Designing a minibinder against an archaeal nucleotidyl transferase domain

A methionine sits on one of the target's helices, flanked by lysines and close to a short strand and a loop. This is the site considered here, on an archaeal protein containing a polymerase nucleotidyl transferase domain. All structures and effects on binding come from computation, not experiment.

Target sequence: MKSKKSVETDIIKKQVNKILQDLGTSAQKIILFGSRARKDFTPLSDYDVLIITEKPFEINKKMSISKNIRQYLAHLGLDVDVTIKSVNEVNILKDKPGSIVRNALKEGIAL

Starting binder, 64 residues: MKKSYKKLKKIINSKEFKGKGNIKKYEKLQKKANKILKKDFGFPDYPFDYDDGKKLLKEIKKKM

Co-folded model of the target and the binder:
């Protein structure tokens, strides 16, 4: 059947990379998780996205980056929730049962 | 502001935020935390987990 890497996920990937590039950094990985990855979504379901960055960011900066990505994609009709973790944070959290990072790595789809 | 901080701290330190509870209850608590953050502290929505929530509590406490 049709691949679940859709036009929508391609747009998300492109915009995330564009915004990070403008900040002088890049994503090590962009992971779609949650209902869209589990395939138990509706047309109104959010896209849950984990961005793994090499460089750590302070929480205020994470919130600003997440807001910018969300706002741009909302203009395209895409509801996206963006979580940002550095590689170091992922290494710590990947082994914690129930953490967002562990769940995203378990069920997620690399974009 | 002091009451809002206490409510927020309780939510972030809940077992659900720590990954030890029902995922749907965690999602409801996350929405409640974001509502407090927007209304009382002016922060944009963000999908906080426990670790990011702790960092945010530190930032809010600096302003108090």
């Amino acid at each position: 059947m049709k691949s679940k890497k859709s036009v929508e996920t391609d747009i998300i990937k492109k915009q995330v990379n564009k915004i990070l590039q403008d900040l002088g950094t890049s994503a090590q990985k962009i992971i779609l998780f949650g209902s869209r990855a589990r395939k138990d979504f509706t047309p109104l379901s959010d896209y849950d996205v984990l961005i793994i960055t090499e460089k750590p960011f302070e929480i205020n900066k994470k919130m600003s980056i997440s807001k910018n990505i969300r706002q741009y994609l909302a203009h395209l009709g895409l509801d996206v929730d963006v979580t940002i973790k550095s590689v170091n944070e992922v290494n710590i959290l990947k082994d914690k049962p129930g953490s967002i990072v562990r769940n995203a790595l378990k069920e997620g789809i690399a974009l | 502001m002091k009451k809002s901080y206490k409510k927020l701290k309780k939510i972030i330190n809940s077992k659900e935020f720590k990954g030890k509870g029902n995922i749907k209850k965690y999602e409801k608590l996350q929405k409640k935390a974001n509502k407090i953050l927007k209304k009382d502290f002016g922060f944009p929505d963000y999908p906080f987990d426990y670790d990011d929530g702790k960092k945010l509590l530190k930032e809010i406490k600096k302003k108090m």

At the outset, the binder's loop from Phe43 to Asp49 lies across target Met63 and the strand at Val82 to Ile84. Binder helix 3 faces target Ile59, and helix 2 reaches target Ile100. Every substitution is made in the binder, and each variant is compared with the working design, the best one so far.

1. Does changing tyrosine 46 to tryptophan and phenylalanine 48 to methionine bring about stronger binding? No, predicted binding weakens greatly. Tyr46 ordinarily rests against target Ile59, Lys62, Met63, Ser66 and Thr83 and hydrogen-bonds to the Ile84 backbone, while Phe48 covers target Ile59 and Met63. The variant cannot be placed reliably. Tryptophan may be too bulky, but either substitution could be responsible.

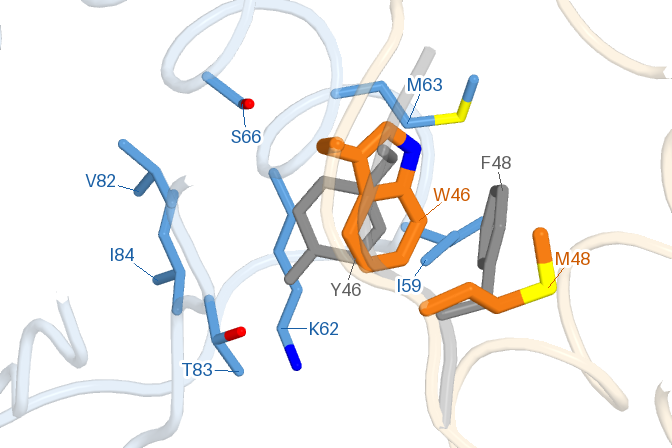
Tyrosine 46 to tryptophan and phenylalanine 48 to methionine, with old side chains gray, new ones orange and target residues, including Ile59, Met63 and Ile84, blue. Throughout, dashed lines are the polar contacts of just the one model drawn; some don't hold up in repeat predictions, and the text doesn't count them.

2. Does aspartate 52 to leucine weaken or strengthen binding? It weakens it sharply in the model. Leucine keeps the contact with target Ile59 but cannot form aspartate's salt bridges to target Lys62 and Lys85. Those pairings apparently matter more than relief from the like charge of target Glu89.

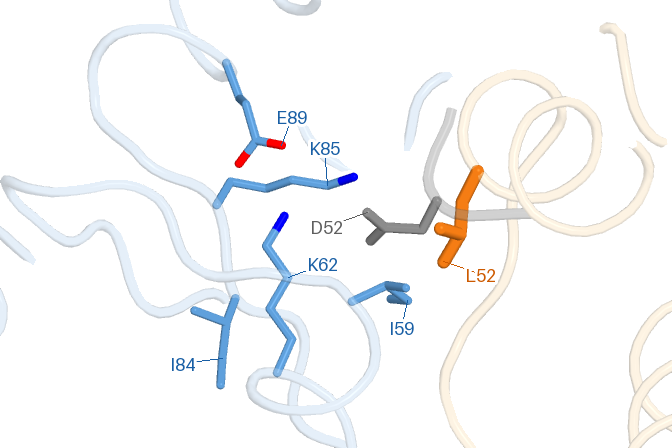
Aspartate 52 to leucine, beside target Ile59, Lys62, Lys85 and Glu89.

3. Could lysine 18 to glycine weaken the interaction? Yes, a large loss is predicted. Lys18 only grazes target Pro97, and glycine makes no lasting contact. Farther away, binder Phe48 leaves target Ile59 and Met63. Glycine may loosen the binder's loop, since so faint a local contact hardly explains the result.

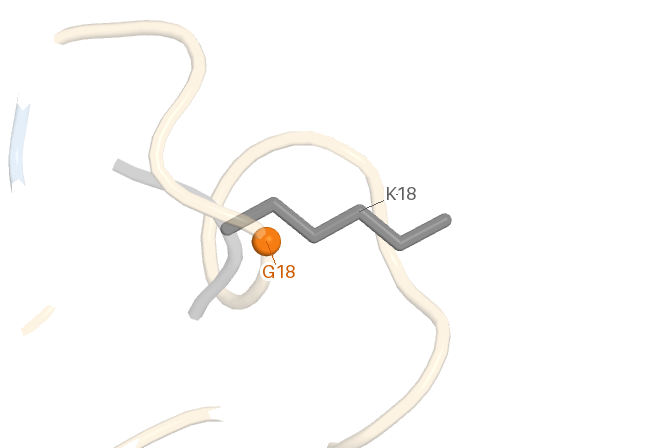
Lysine 18 to glycine, with no target residue near enough to draw.

4. Does the tyrosine 26 to glutamate variant represent an improvement? No, the prediction is a regression. The ring lies against target Ile100, whereas glutamate only brushes target Gly98, and binder Phe48 again loses its contacts. A charged group is probably a poor cover for this nonpolar patch.

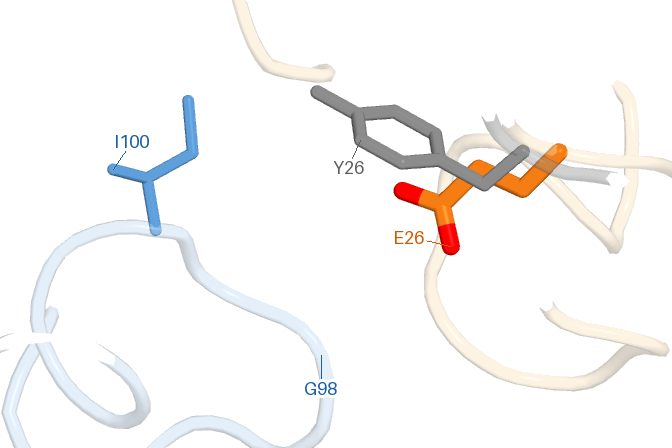
Tyrosine 26 to glutamate, near target Gly98 and Ile100.

5. Is changing isoleucine 23 to tyrosine and aspartate 52 to glutamate harmful or helpful to the complex? Helpful, the model predicts. Ile23 has no lasting contact, but Tyr23 reaches target Gly98, Ile100 and Asn103, while binder Tyr26 eases off Ile100. Glu52 preserves both salt bridges. The added aromatic surface is a plausible cause, though the two substitutions are not separated. Both enter the working design.

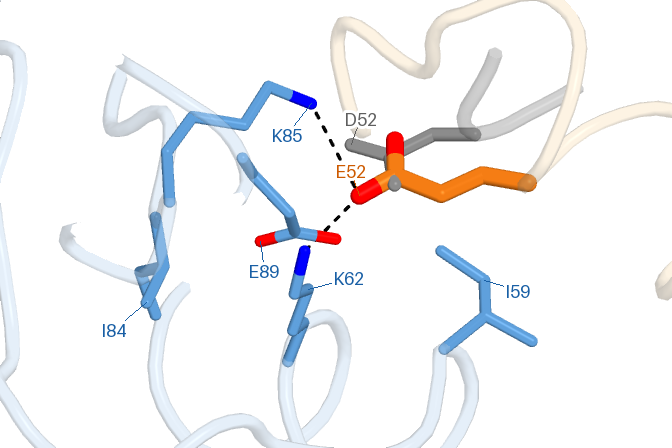
Aspartate 52 to glutamate, among target Ile59, Lys62, Lys85 and Glu89.

6. Does changing proline 44 to arginine and glutamate 59 to leucine make the association less stable? Yes, it is computed to be much less stable. Pro44 nestles against target Met63 and Lys67; arginine gives up Met63 and brings a positive charge close to Lys67. Binder Leu59 cannot keep glutamate's hydrogen bond to target Asn60. Either change could contribute.

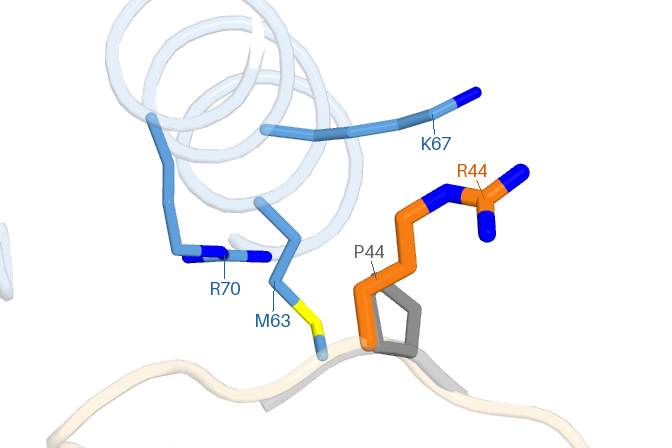
Proline 44 to arginine, beside target Met63, Lys67 and Arg70.

7. Does changing lysine 18 to isoleucine and tyrosine 26 to alanine bring about stronger binding? No, predicted binding falls steeply. Light contacts vanish between Lys18 and target Lys96, and between Tyr26 and target Gly98 and Ile100. Binder Tyr23 also slips off Ile100, suggesting that the neighboring ring may support it, although position 18 could equally be responsible.

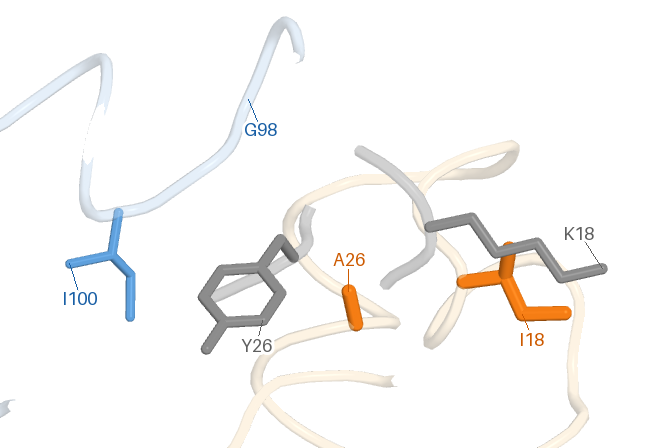
Tyrosine 26 to alanine and lysine 18 to isoleucine, with target Gly98 and Ile100.

8. Does asparagine 22 to serine weaken or strengthen binding? Neither; the prediction holds steady. Both small polar side chains just skim target Gly98. A backbone hydrogen bond appears between binder Gly19 and target Gly98 without evident benefit, and Asn22 stays.

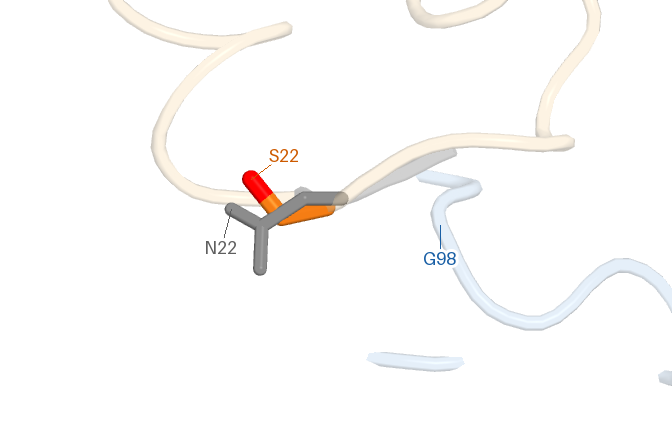
Asparagine 22 to serine, next to target Gly98.

9. Could lysine 20 to glutamine weaken the interaction? Unlikely; it is expected to stay similar. The faint contact with target Pro97 disappears, and binder Gly19 again bonds to target Gly98. Lysine seems to contribute little here, but the neutral replacement is not adopted.

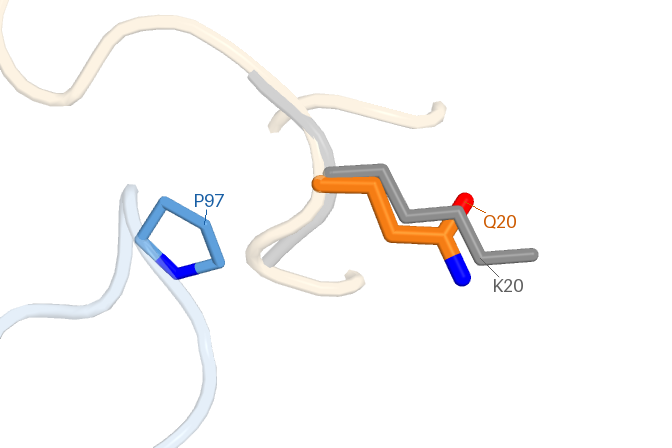
Lysine 20 to glutamine, near target Pro97.

10. Does the variant with glutamate 52 to tryptophan and lysine 55 to glutamine represent an improvement? No, a severe regression is predicted. Glu52 normally bridges target Lys62 and Lys85, while Lys55 only skirts target Glu58 and Ile59. No dependable binding arrangement emerges. Given the leucine result, losing the acid is the likelier cause.

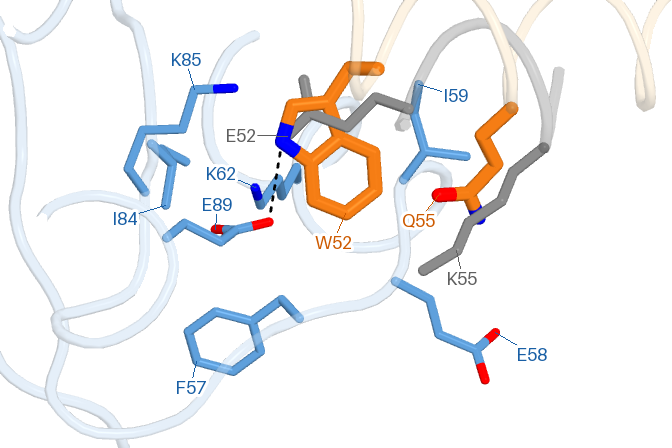
Glutamate 52 to tryptophan and lysine 55 to glutamine, with target Glu58, Ile59, Lys62 and Lys85.

11. Is changing tyrosine 26 to asparagine and leucine 56 to threonine harmful or helpful? Very harmful, by prediction. Asn26 makes closer contact than tyrosine, hydrogen-bonding to the target Gly98 backbone and meeting Ile100. However, Leu56 covers target Ile59 and Met63, and the smaller, more polar threonine only grazes Ile59. That lost nonpolar contact may outweigh the gains, though neither substitution is tested alone.

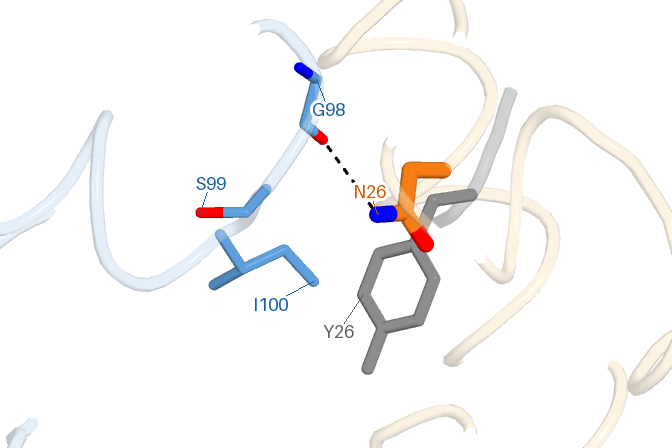
Tyrosine 26 to asparagine, alongside target Gly98, Ser99 and Ile100.

12. Does changing tyrosine 23 to isoleucine and tyrosine 26 to phenylalanine make the association less stable? Yes, its computed stability drops. Tyrosine's contacts from position 23 to target Gly98, Ile100 and Asn103 shrink to a slight touch on Gly98, and Phe26 has no lasting contact. This fits a useful role for Tyr23, though the missing hydroxyl at 26 may also count.

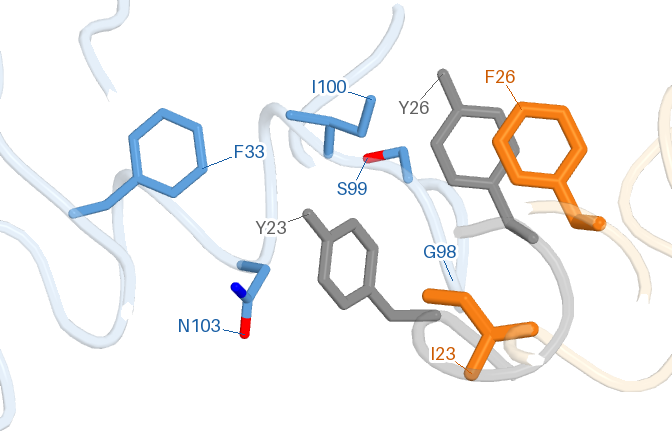
Tyrosine 23 to isoleucine and tyrosine 26 to phenylalanine, with target Gly98, Ile100 and Asn103.

13. Does tyrosine 46 to valine bring about stronger binding? No, predicted binding is far weaker, and the binder's position becomes uncertain. Valine lacks both the reach to span the target's helix and strand and a hydroxyl for the target Ile84 backbone. This single substitution suggests that Tyr46 is an anchor.

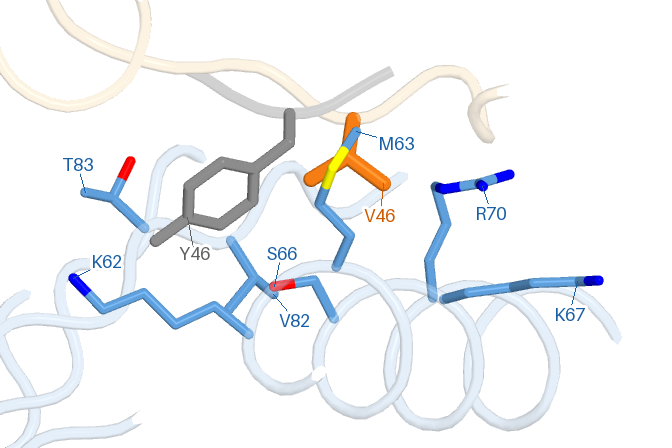
Tyrosine 46 to valine, among target Lys62, Met63, Ser66 and Thr83.

14. Does changing asparagine 22 to aspartate and glutamate 52 to glycine weaken or strengthen binding? It weakens it drastically in the model, leaving no trustworthy arrangement. Asn22 only skims target Gly98, whereas glycine removes the side chain that pairs with target Lys62 and Lys85 and may destabilize binder helix 3. Position 52 is the stronger suspect, though Asp22 is not tested alone.

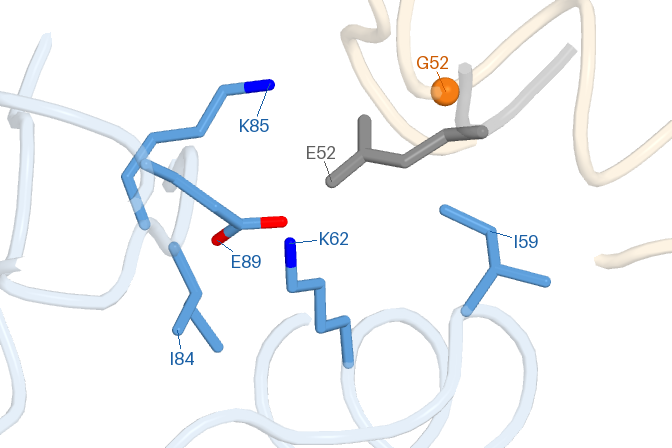
Glutamate 52 to glycine, near target Ile59, Lys62 and Lys85.

15. Could proline 47 to threonine weaken the interaction? Unlikely; it is predicted to remain much the same. Proline leans on target Val82. Threonine, which has a free backbone NH, forms backbone hydrogen bonds with target Val82 and Thr83. Meanwhile, binder Tyr23 leaves target Gly98 and Ile100, so gains and losses may cancel. Pro47 stays.

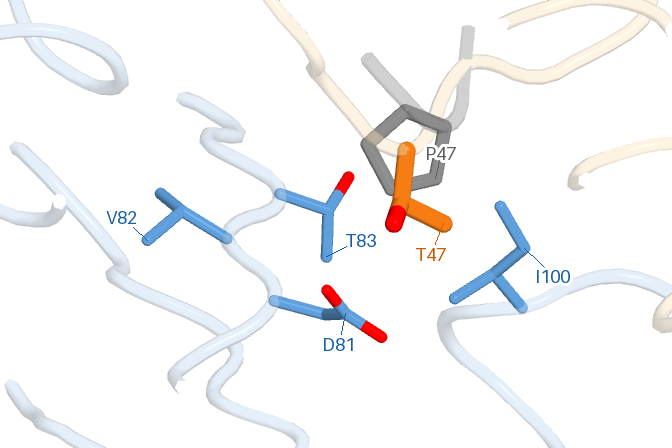
Proline 47 to threonine, beside target Val82 and Thr83.

16. Does the lysine 20 to glutamate variant represent an improvement? Yes, predicted binding improves. A slight contact with target Pro97 gives way to one with target Lys96, and binder Gly19 bonds to target Gly98. That bond also appears in neutral variants, so it cannot explain the gain alone. Since glutamine makes no difference, attraction to Lys96 is plausible, although no salt bridge is seen. Glu20 is kept.

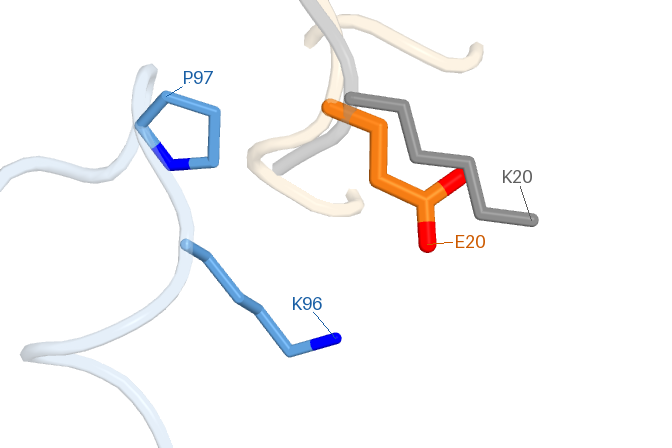
Lysine 20 to glutamate, near target Lys96 and Pro97.

The best design overall combines lysine 20 to glutamate, isoleucine 23 to tyrosine and aspartate 52 to glutamate. It is predicted to bind far better than the starting binder, with a confidently modelled interface.

Final binder: MKKSYKKLKKIINSKEFKGEGNYKKYEKLQKKANKILKKDFGFPDYPFDYDEGKKLLKEIKKKM

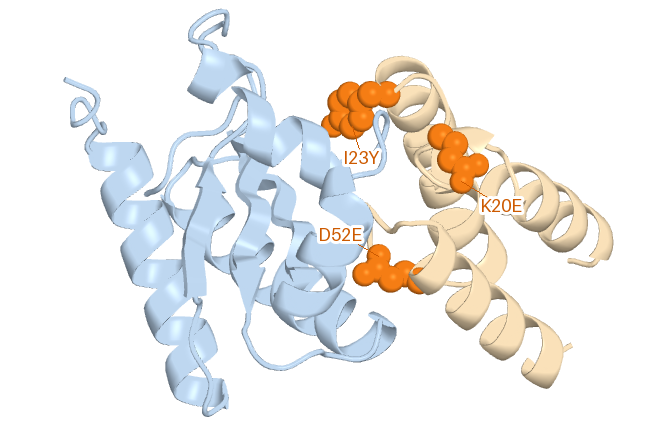
The final complex, with the target pale blue, the binder pale orange and side chains that differ from the start as orange spheres.

The predictions favor a tyrosine at binder position 46, spanning the target's helix and strand and hydrogen-bonding to its Ile84 backbone. They also favor an acid at 52, between target Lys62 and Lys85. Nonpolar Pro44 and Leu56 cover target Met63 and appear worth keeping, although each is replaced only alongside another substitution. Toward the target's Lys96 to Asn103 stretch, the preferred combination is tyrosines at binder positions 23 and 26 with glutamate at 20. Serine at 22 and threonine at 47 are tolerated.

The same predictions argue against replacing Tyr46, removing the charge at 52, or putting glycine at 18 or glutamate at 26. More tentatively, they discourage a positive charge beside target Lys67 and a small polar residue at binder position 56. Extra hydrogen bonds alone do not reliably improve predicted binding at this site.